The starting design was an antibody Fv modelled against a PilZ domain-containing protein from Oceanospirillaceae, where it lay across a patch of strands and the adjoining loops. No binding measurements went into what follows: every structure and every effect is a prediction.

Target sequence: MVSNPVNQREHPRFQPRQTISCQDLDGRISGRVMNLSESGFMLMSNAPSDVNESLIFRLELPLTPPHQITITSETIWCQKSSYSDEYGIGIQITQIDDLAYAALRRFLGDTNQATAA

Starting design: VH: EVQLQESGPSLVKPSQTLSLTCSVTGDSITNGLWSWIRKFPGNKLEYMGYIWTSGSAYYHPSLKSRISITRDTSKNQYYLQLNSVTTEDTATYYCARIRFDYWGQGTSVTVSS VL: DIVLTQSPATLSVTPGDSVSLSCRASQSVRKNLHWYQQKSHESPRLLIKYASTLLSGIPSRFSGSGSGTDFTLSINSVETEDFGMYFCQQLRSNPYTFGGGTKLEIK

Predicted structure:
């Protein structure tokens, strides 16, 4: 896993406060989102994905009301945990329709603006 | 399990609108990306466009001015409209789910006077 | 548009021969390259997804290889049921595209 110290230029990454479930449409890969941006996310998954594999993912954004979006993706990296049967998977979002993108932007905007009192 | 079936006219006159229906059973059309594909005489296949789970559609740039893909989730159907057809639109039209091995049987459409 | 060029256009073989079908992309599709079989009067059938993943129910004599721009579908010991058209497809970039096909026919 590689972090980018200059996230402000590449779309900031956010750790969600609520679990965002993520499942591919083939039903092979499922898990939870560990961080998310307009352009990608990290997934903790029960199954691996090959680097450069293209997948269609369904994400459950915890908006009010909750909102499911679908995106196309490419796997950038995949690394197995040393102590569990889980895989960390770096995902680039490659295509997203306008409605899903608006929902994603709204979610990220709400998360970015939310500050604990 | 998932089954798709195309229906619509087999003959359309030039300048008219081609309208096709894809009926889906075994899955909800809100659970995938659903496409229209056509095969021309001579075995050339073309993705015409597809509809997202949100109901929005992507269209091949060459068709964008005259194509519409819509759906009716209560009937679990999605539709193709192709306006202003010419003889060059003569093809077998398929509906198919993207990235999964589910295709309709295809419906042959001839555009002729 | 990403152009997929399949070769040869026609491949004439005797059952039992082993064959390789080529698909070349005009720009990288990485592994988002898929192979279909279409027999006369049938719909296309997906054989291989993501360049090399064989779908359940497809005979093990089929295999796929490649990444980027050069891809191969291999059939070990062709059987009479294998004759027909073979298409490659990319789902990497819109518009999604198909190759022109290779016809596998009996010699």
């Amino acid at each position: 896993m590689v972090s980018n110290p200059v996230n402000q230029r590449e779309h900031p990454r956010f750790q969600p406060r609520q679990t965002i479930s993520c499942q591919d449409l083939d039903g092979r890969i499922s898990g939870r989102v560990m961080n998310l941006s307009e352009s990608g996310f990290m997934l903790m998954s029960n199954a691996p994905s090959d680097v450069n594999e293209s997948l269609i993912f369904r994400l459950e954004l915890p908006l009010t009301p909750p909102h499911q979006i679908t995106i196309t993706s490419e796997t950038i990296w995949c690394q197995k945990s040393s102590y569990s049967d889980e895989y960390g998977i770096g995902i680039q979002i490659t295509q997203i329709d306008d409605l899903a993108y608006a929902a994603l932007r709204r979610f990220l905007g709400d998360t970015n603006q939310a500050t604990a009192a | 399990e998932v089954q798709l079936q195309e229906s619509g006219p087999s003959l359309v006159k030039p300048s008219q609108t081609l309208s096709l229906t894809c009926s889906v059973t075994g899955d909800s059309i809100t659970n995938g990306l659903w496409s229209w594909i056509r095969k021309f005489p001579g075995n050339k296949l073309e993705y015409m466009g597809y509809i997202w789970t949100s109901g929005s559609a992507y269209y091949h740039p060459s068709l964008k001015s005259r194509i519409s893909i819509t759906r009716d989730t209560s009937k679990n159907q999605y539709y193709l409209q192709l306006n202003s057809v010419t003889t060059e639109d003569t093809a077998t039209y398929y509906c198919a789910r993207i990235r999964f091995d589910y295709w309709g049987q295809g419906t042959s459409v001839t555009v002729s006077s | 548009d990403i152009v997929l060029t399949q070769s040869p256009a026609t491949l004439s073989v005797t059952p039992g021969d082993s064959v390789s079908l080529s698909c070349r992309a005009s720009q990288s599709v990485r592994k988002n390259l898929h192979w279909y079989q279409q027999k006369s009067h049938e719909s296309p059938r997906l054989l291989i997804k993501y360049a090399s993943t064989l779908l359940s129910g497809i005979p093990s004599r089929f295999s796929g290889s490649g990444s980027g721009t050069d891809f191969t579908l291999s059939i070990n010991s062709v059987e009479t049921e294998d004759f027909g058209m073979y298409f490659c497809q990319q789902l990497r970039s819109n518009p999604y595209t198909f190759g022109g096909g290779t016809k596998l026919e009996i010699k």

Numbering runs sequentially along each chain, with no antibody scheme applied. Heavy-chain CDR-H2 covered the target's Thr70 to Thr72 and Gln95 to Asp97, while the light chain faced the target's Asn52 to Ser54, Glu74 and Gln95. Each mutant was built on, and compared with, the current lead.

The first mutant was heavy-chain p.Leu33Met + light-chain p.Tyr96Leu. Leu33 had rested against the target's Ile56, and Tyr96 had hydrogen-bonded to its Gln95. Computed binding went down, and no dependable bound structure emerged. Leucine cannot replace a tyrosine's hydrogen bond, but the more flexible methionine could also have been responsible.

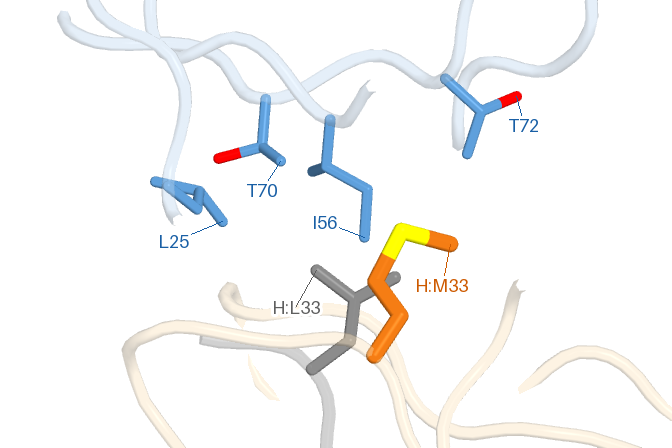
Heavy-chain p.Leu33Met near the target's Leu25, Ile56, Thr70 and Thr72, with the old side chain gray, the new one orange and target residues blue. Only one of the repeated predictions is pictured each time, with dashes for its possible hydrogen bonds; the text follows the consensus of the predictions, so the two can differ.

Heavy-chain p.Thr53Asn changed a residue that both hydrogen-bonded to and packed against the target's Thr70. Here computed binding went down. Asparagine kept the hydrogen bond but not the packing, and heavy-chain Ser56 lost its bond to the target's Asp97. Threonine's branched shape probably helped seat this loop.

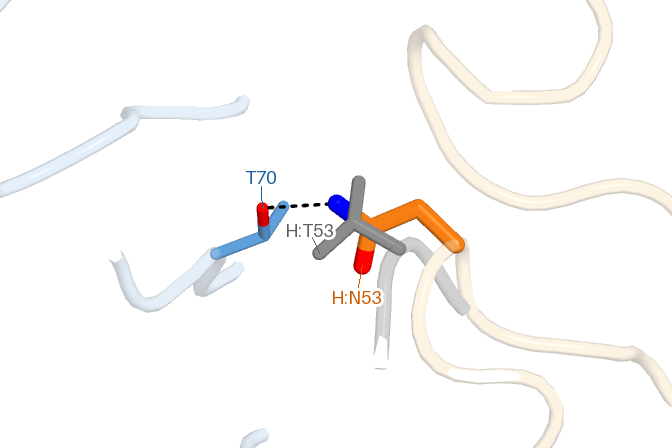
Heavy-chain p.Thr53Asn beside the target's Thr70.

Heavy-chain p.Gly32Leu added a side chain in CDR-H1, where glycine had only grazed the target's Leu25. Computed binding went down sharply, and the complex could not be modelled reliably. The glycine's faint contact did not explain so large a drop.

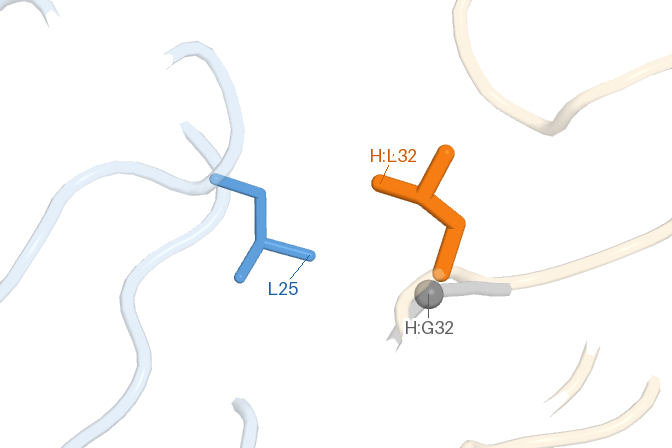
Heavy-chain p.Gly32Leu beside the target's Leu25.

In CDR-L3, light-chain p.Arg92Asn + p.Asn94Leu replaced a salt bridge partner of the target's Glu74 and a hydrogen bond partner of its Gln95. The result was a large fall in computed binding, with the Fv's placement uncertain. Losing the charge, the amide or both could account for it.

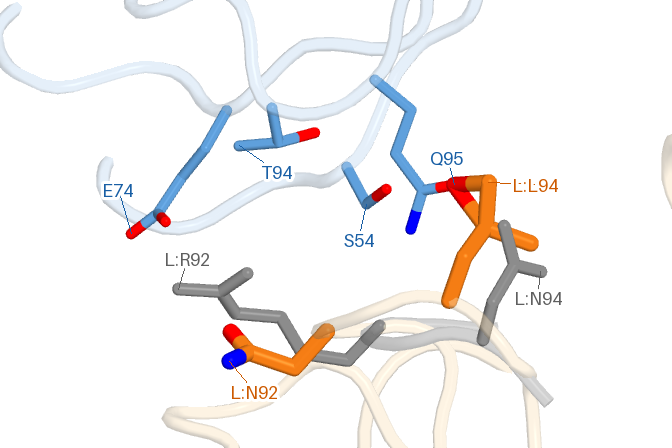
Light-chain p.Arg92Asn + p.Asn94Leu with the target's Ser54, Glu74, Thr94 and Gln95.

Next came heavy-chain p.Ile98Leu + light-chain p.Tyr50Asn. Ile98 had brushed the target's Ile56, while Tyr50 had lain against its Glu53 and Ser54 and hydrogen-bonded to the Ser54 backbone. Computed binding went up, and this mutant became the current lead.

Leu98 lightly touched the target's Ile56 and Thr72, Asn50 hydrogen-bonded to Ser54, and light-chain Lys31 came to rest on the target's Asn52. A smaller polar residue may have let the light chain settle better against this polar strand, though neither edit was tested alone.

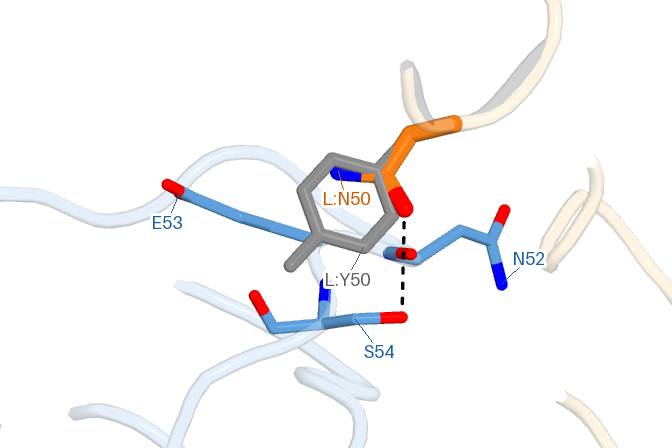
Light-chain p.Tyr50Asn with the target's Asn52, Glu53 and Ser54, the old binder laid onto the new pose.

Light-chain p.Arg30Glu reversed the charge of a CDR-L1 residue that formed a salt bridge with the target's Glu74. Computed binding went down steeply, leaving no trustworthy model of the complex. The likely reason was that an attraction had become a repulsion between two carboxylates.

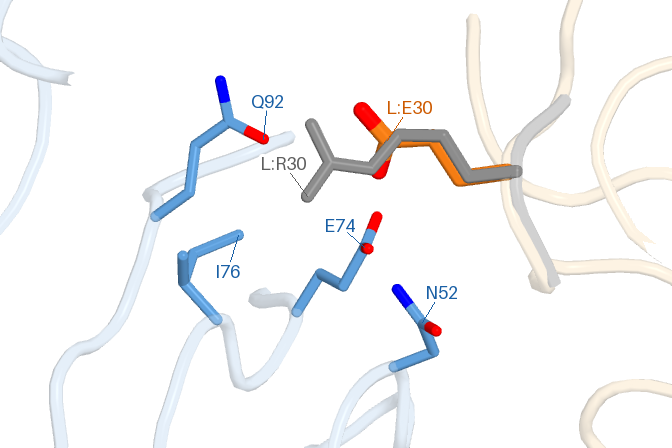
Light-chain p.Arg30Glu laid onto the earlier design's pose, with the target's Asn52, Glu74, Ile76 and Gln92.

Heavy-chain p.Trp52Tyr + light-chain p.Asn32Arg altered both chains. Trp52 had spread over the target's Thr70, Ile71, Gln95, Ile96 and Asp97, and Asn32 had hydrogen-bonded to its Ser54. Computed binding went down a long way, and the binding mode was unresolved. Tyrosine's single ring may have covered too little surface, but this mutant could not separate that from the arginine's effect.

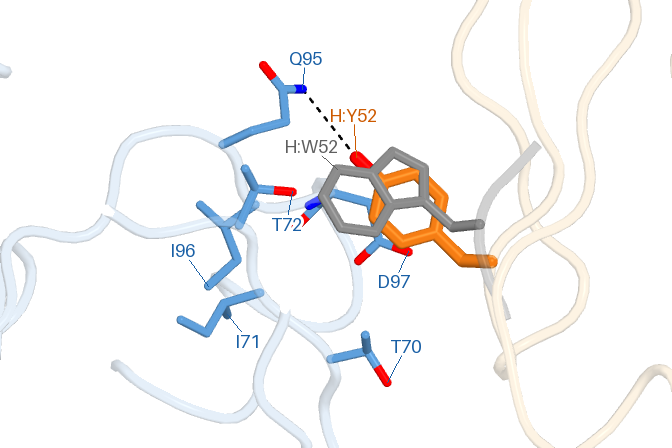
Heavy-chain p.Trp52Tyr with the target's Thr70, Ile71, Thr72, Gln95, Ile96 and Asp97.

With light-chain p.Lys31Gln + p.Asn94Tyr, the residues replaced were the lysine lying against the target's Asn52 and the asparagine bonded to its Gln95. Computed binding went down heavily, with no credible docking arrangement. Both mutants that altered Asn94 fared badly, which hinted that a small polar residue suited the spot, but each carried a second edit.

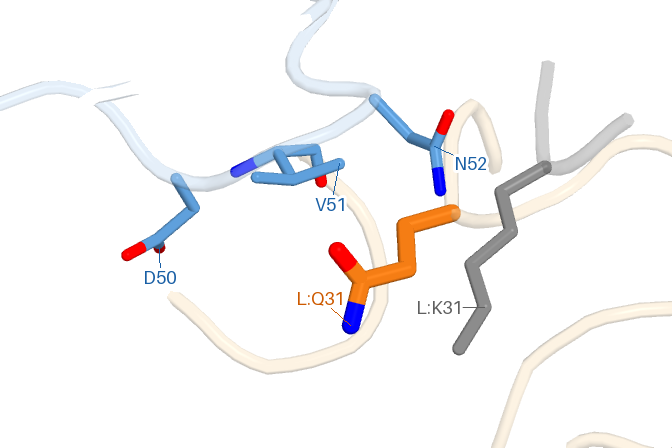
Light-chain p.Lys31Gln with the target's Asp50, Val51 and Asn52.

Another mutant combined heavy-chain p.Arg99Asn + light-chain p.Asn32Arg. In the current lead, Arg99 formed a salt bridge with the target's Asp26 and leaned on its Ile56, while Asn32 bonded to its Ser54. Computed binding went down.

Asn99 only skimmed Asp26. Arg32 kept a hydrogen bond to Ser54, added one to the target's Ser73 backbone, and lay against Glu74 in a salt bridge. Those gains apparently did not cover the cost of the two substitutions.

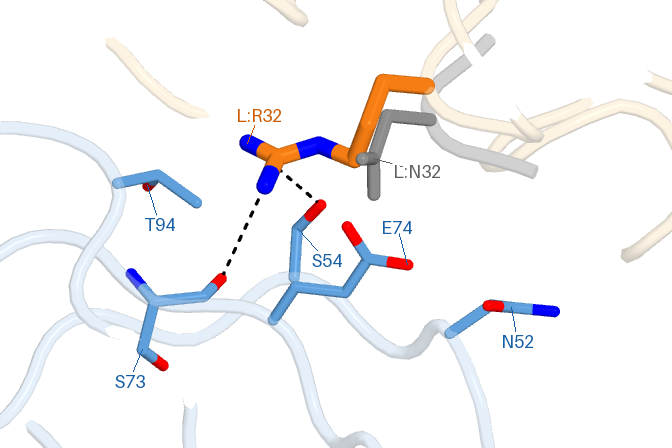
Light-chain p.Asn32Arg with the target's Asn52, Ser54, Ser73, Glu74 and Thr94.

Heavy-chain p.Leu33Lys + light-chain p.Arg92Tyr exchanged the leucine on the target's Ile56 and an arginine paired with its Glu74. A steep drop in computed binding followed, and the pose was too uncertain to read. Putting a charge against a hydrophobic residue and removing a salt bridge were both plausible causes.

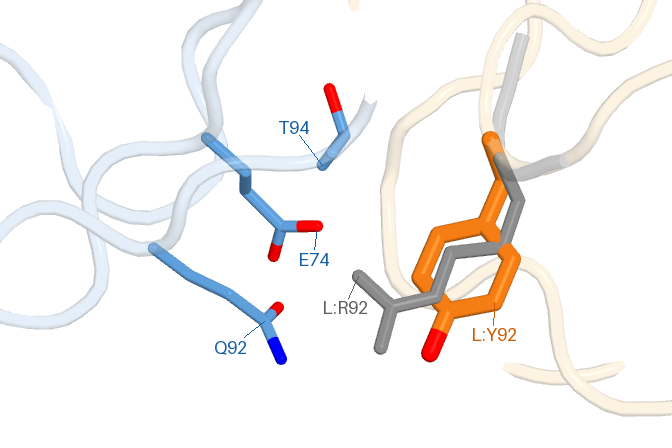
Light-chain p.Arg92Tyr laid onto the earlier design's pose, with the target's Glu74, Gln92 and Thr94.

Heavy-chain p.Asn31Ser shortened a residue in marginal contact with the target's Leu25 and Arg58. Computed binding was essentially unchanged, so the edit was not kept. The Ser31 backbone hydrogen-bonded to Arg58 and heavy-chain Arg99 met the target's Leu25, but heavy-chain Asp101 came close to the like-charged target Asp26. These changes may have cancelled, or simply mattered little.

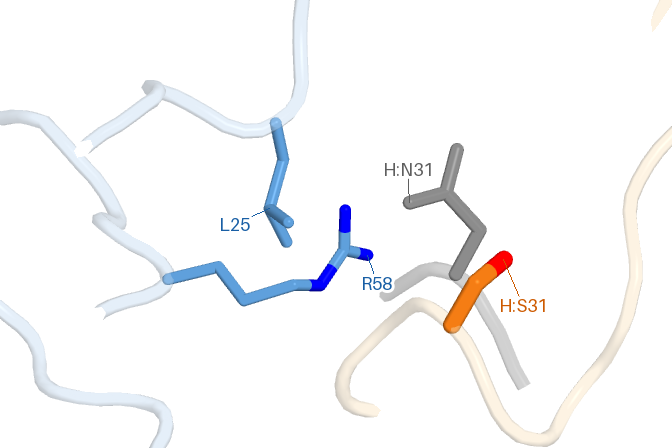
Heavy-chain p.Asn31Ser with the target's Leu25 and Arg58.

Light-chain p.Asn32Arg was then made alone, again replacing the asparagine bonded to the target's Ser54. Computed binding went down. Arg32 bonded to Ser54 and the Ser73 backbone, pressed against Ser54 and Glu74, and formed a salt bridge with Glu74, while light-chain Arg92 lost its own.

With light-chain Arg30 and Arg92 already serving that glutamate, a third arginine probably crowded the site. The decline was milder than when heavy-chain p.Trp52Tyr accompanied it, suggesting that the tryptophan edit had carried its own cost.

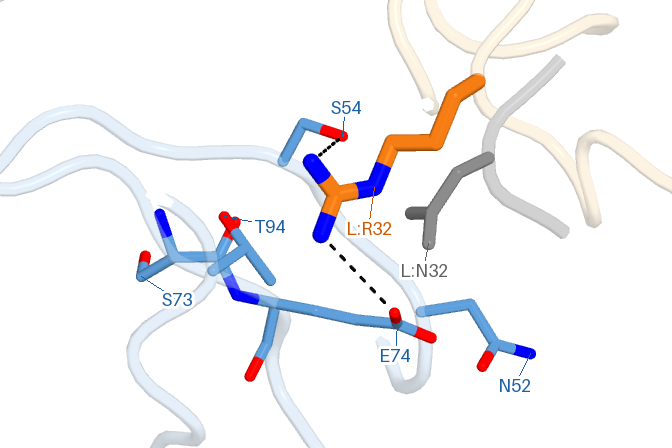
Light-chain p.Asn32Arg as a single edit, with the target's Asn52, Ser54, Ser73, Glu74 and Thr94.

Heavy-chain p.Gly32Tyr returned to the glycine that just reached the target's Leu25. Computed binding went up by a large margin, making this the current lead. The ring nestled against the target's Leu25, Asp26 and Ile56, and the tyrosine hydrogen-bonded to Asp26. The gain came even though heavy-chain Asp101 now sat near that same aspartate.

Tyrosine seemed to suit a site that was partly hydrophobic and partly acidic. Bulk alone was unlikely to be the reason, since leucine, which is branched and has no polar tip, had done so poorly here on the starting design.

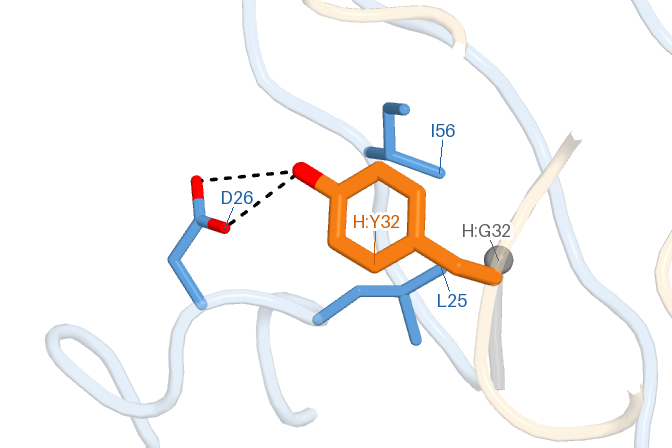
Heavy-chain p.Gly32Tyr with the target's Leu25, Asp26 and Ile56.

Heavy-chain p.Trp52Ile replaced the indole spanning the target's Thr70 to Thr72 and Gln95 to Asp97. Computed binding went down markedly, and no convincing complex was obtained. In line with the earlier tyrosine substitution, this surface appeared to need a broad, flat side chain.

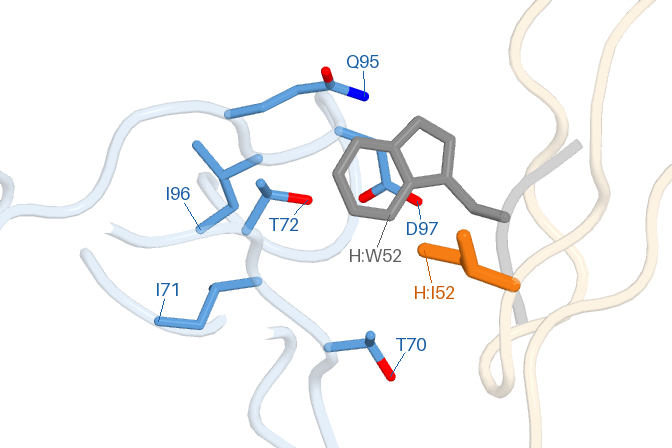
Heavy-chain p.Trp52Ile with the target's Thr70, Ile71, Thr72, Gln95, Ile96 and Asp97.

Heavy-chain p.Tyr32Phe + p.Ser54Ile removed two hydroxyls. Tyr32 had contacted the target's Leu25, Asp26 and Ile56, with a hydrogen bond to Asp26, and Ser54 had bonded to the target's Asp97. Computed binding went down greatly, without a well-defined pose. Depriving the aspartates of hydrogen bond donors was a likely cause, although the loss could not be divided between the edits.

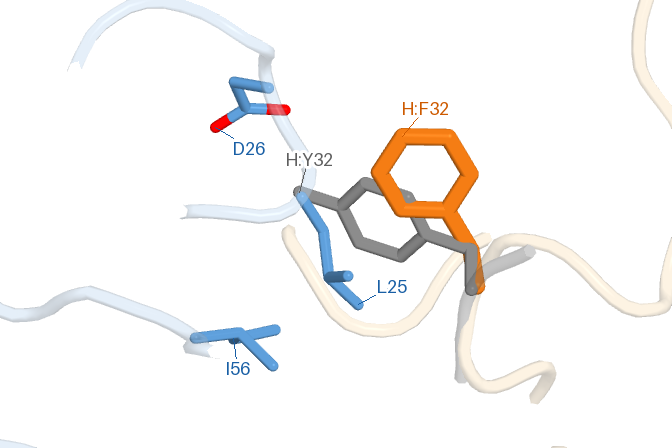
Heavy-chain p.Tyr32Phe laid onto the earlier design's pose, with the target's Leu25, Asp26 and Ile56.

The best design overall carried heavy-chain p.Gly32Tyr + p.Ile98Leu + light-chain p.Tyr50Asn. Its computed binding was far above that of the starting design, and its interface was modelled with confidence.

Final design: VH: EVQLQESGPSLVKPSQTLSLTCSVTGDSITNYLWSWIRKFPGNKLEYMGYIWTSGSAYYHPSLKSRISITRDTSKNQYYLQLNSVTTEDTATYYCARLRFDYWGQGTSVTVSS VL: DIVLTQSPATLSVTPGDSVSLSCRASQSVRKNLHWYQQKSHESPRLLIKNASTLLSGIPSRFSGSGSGTDFTLSINSVETEDFGMYFCQQLRSNPYTFGGGTKLEIK

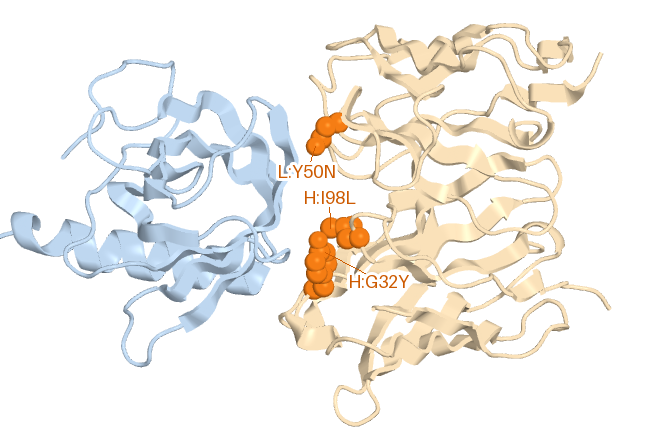
The whole final complex, with the target pale blue, the binder pale orange and side chains that differ from the start as orange spheres.

Taken together, the predictions favored two aromatic anchors on the heavy chain: Trp52 across the target's Thr70 to Thr72 and Gln95 to Asp97, and Tyr32 against its Leu25, Asp26 and Ile56. Around them, they favored heavy-chain Thr53 on the target's Thr70, with small hydroxyl side chains at heavy-chain 54 and 56 for its Asp97. Positive charge met the other two acidic sites, with heavy-chain Arg97 and Arg99 at Asp26 and light-chain Arg30 and Arg92 at Glu74. Heavy-chain Leu98 and light-chain Asn50 were supported only as a pair.

The predictions argued against shrinking heavy-chain Trp52, putting leucine at heavy-chain 32, facing the target's Glu74 with another acid, or crowding it with a third arginine. Less certainly, because those edits came in pairs, they favored keeping the binder's hydrogen bond partners for the target's Asp26, Gln95 and Asp97 over swapping them for hydrophobic side chains.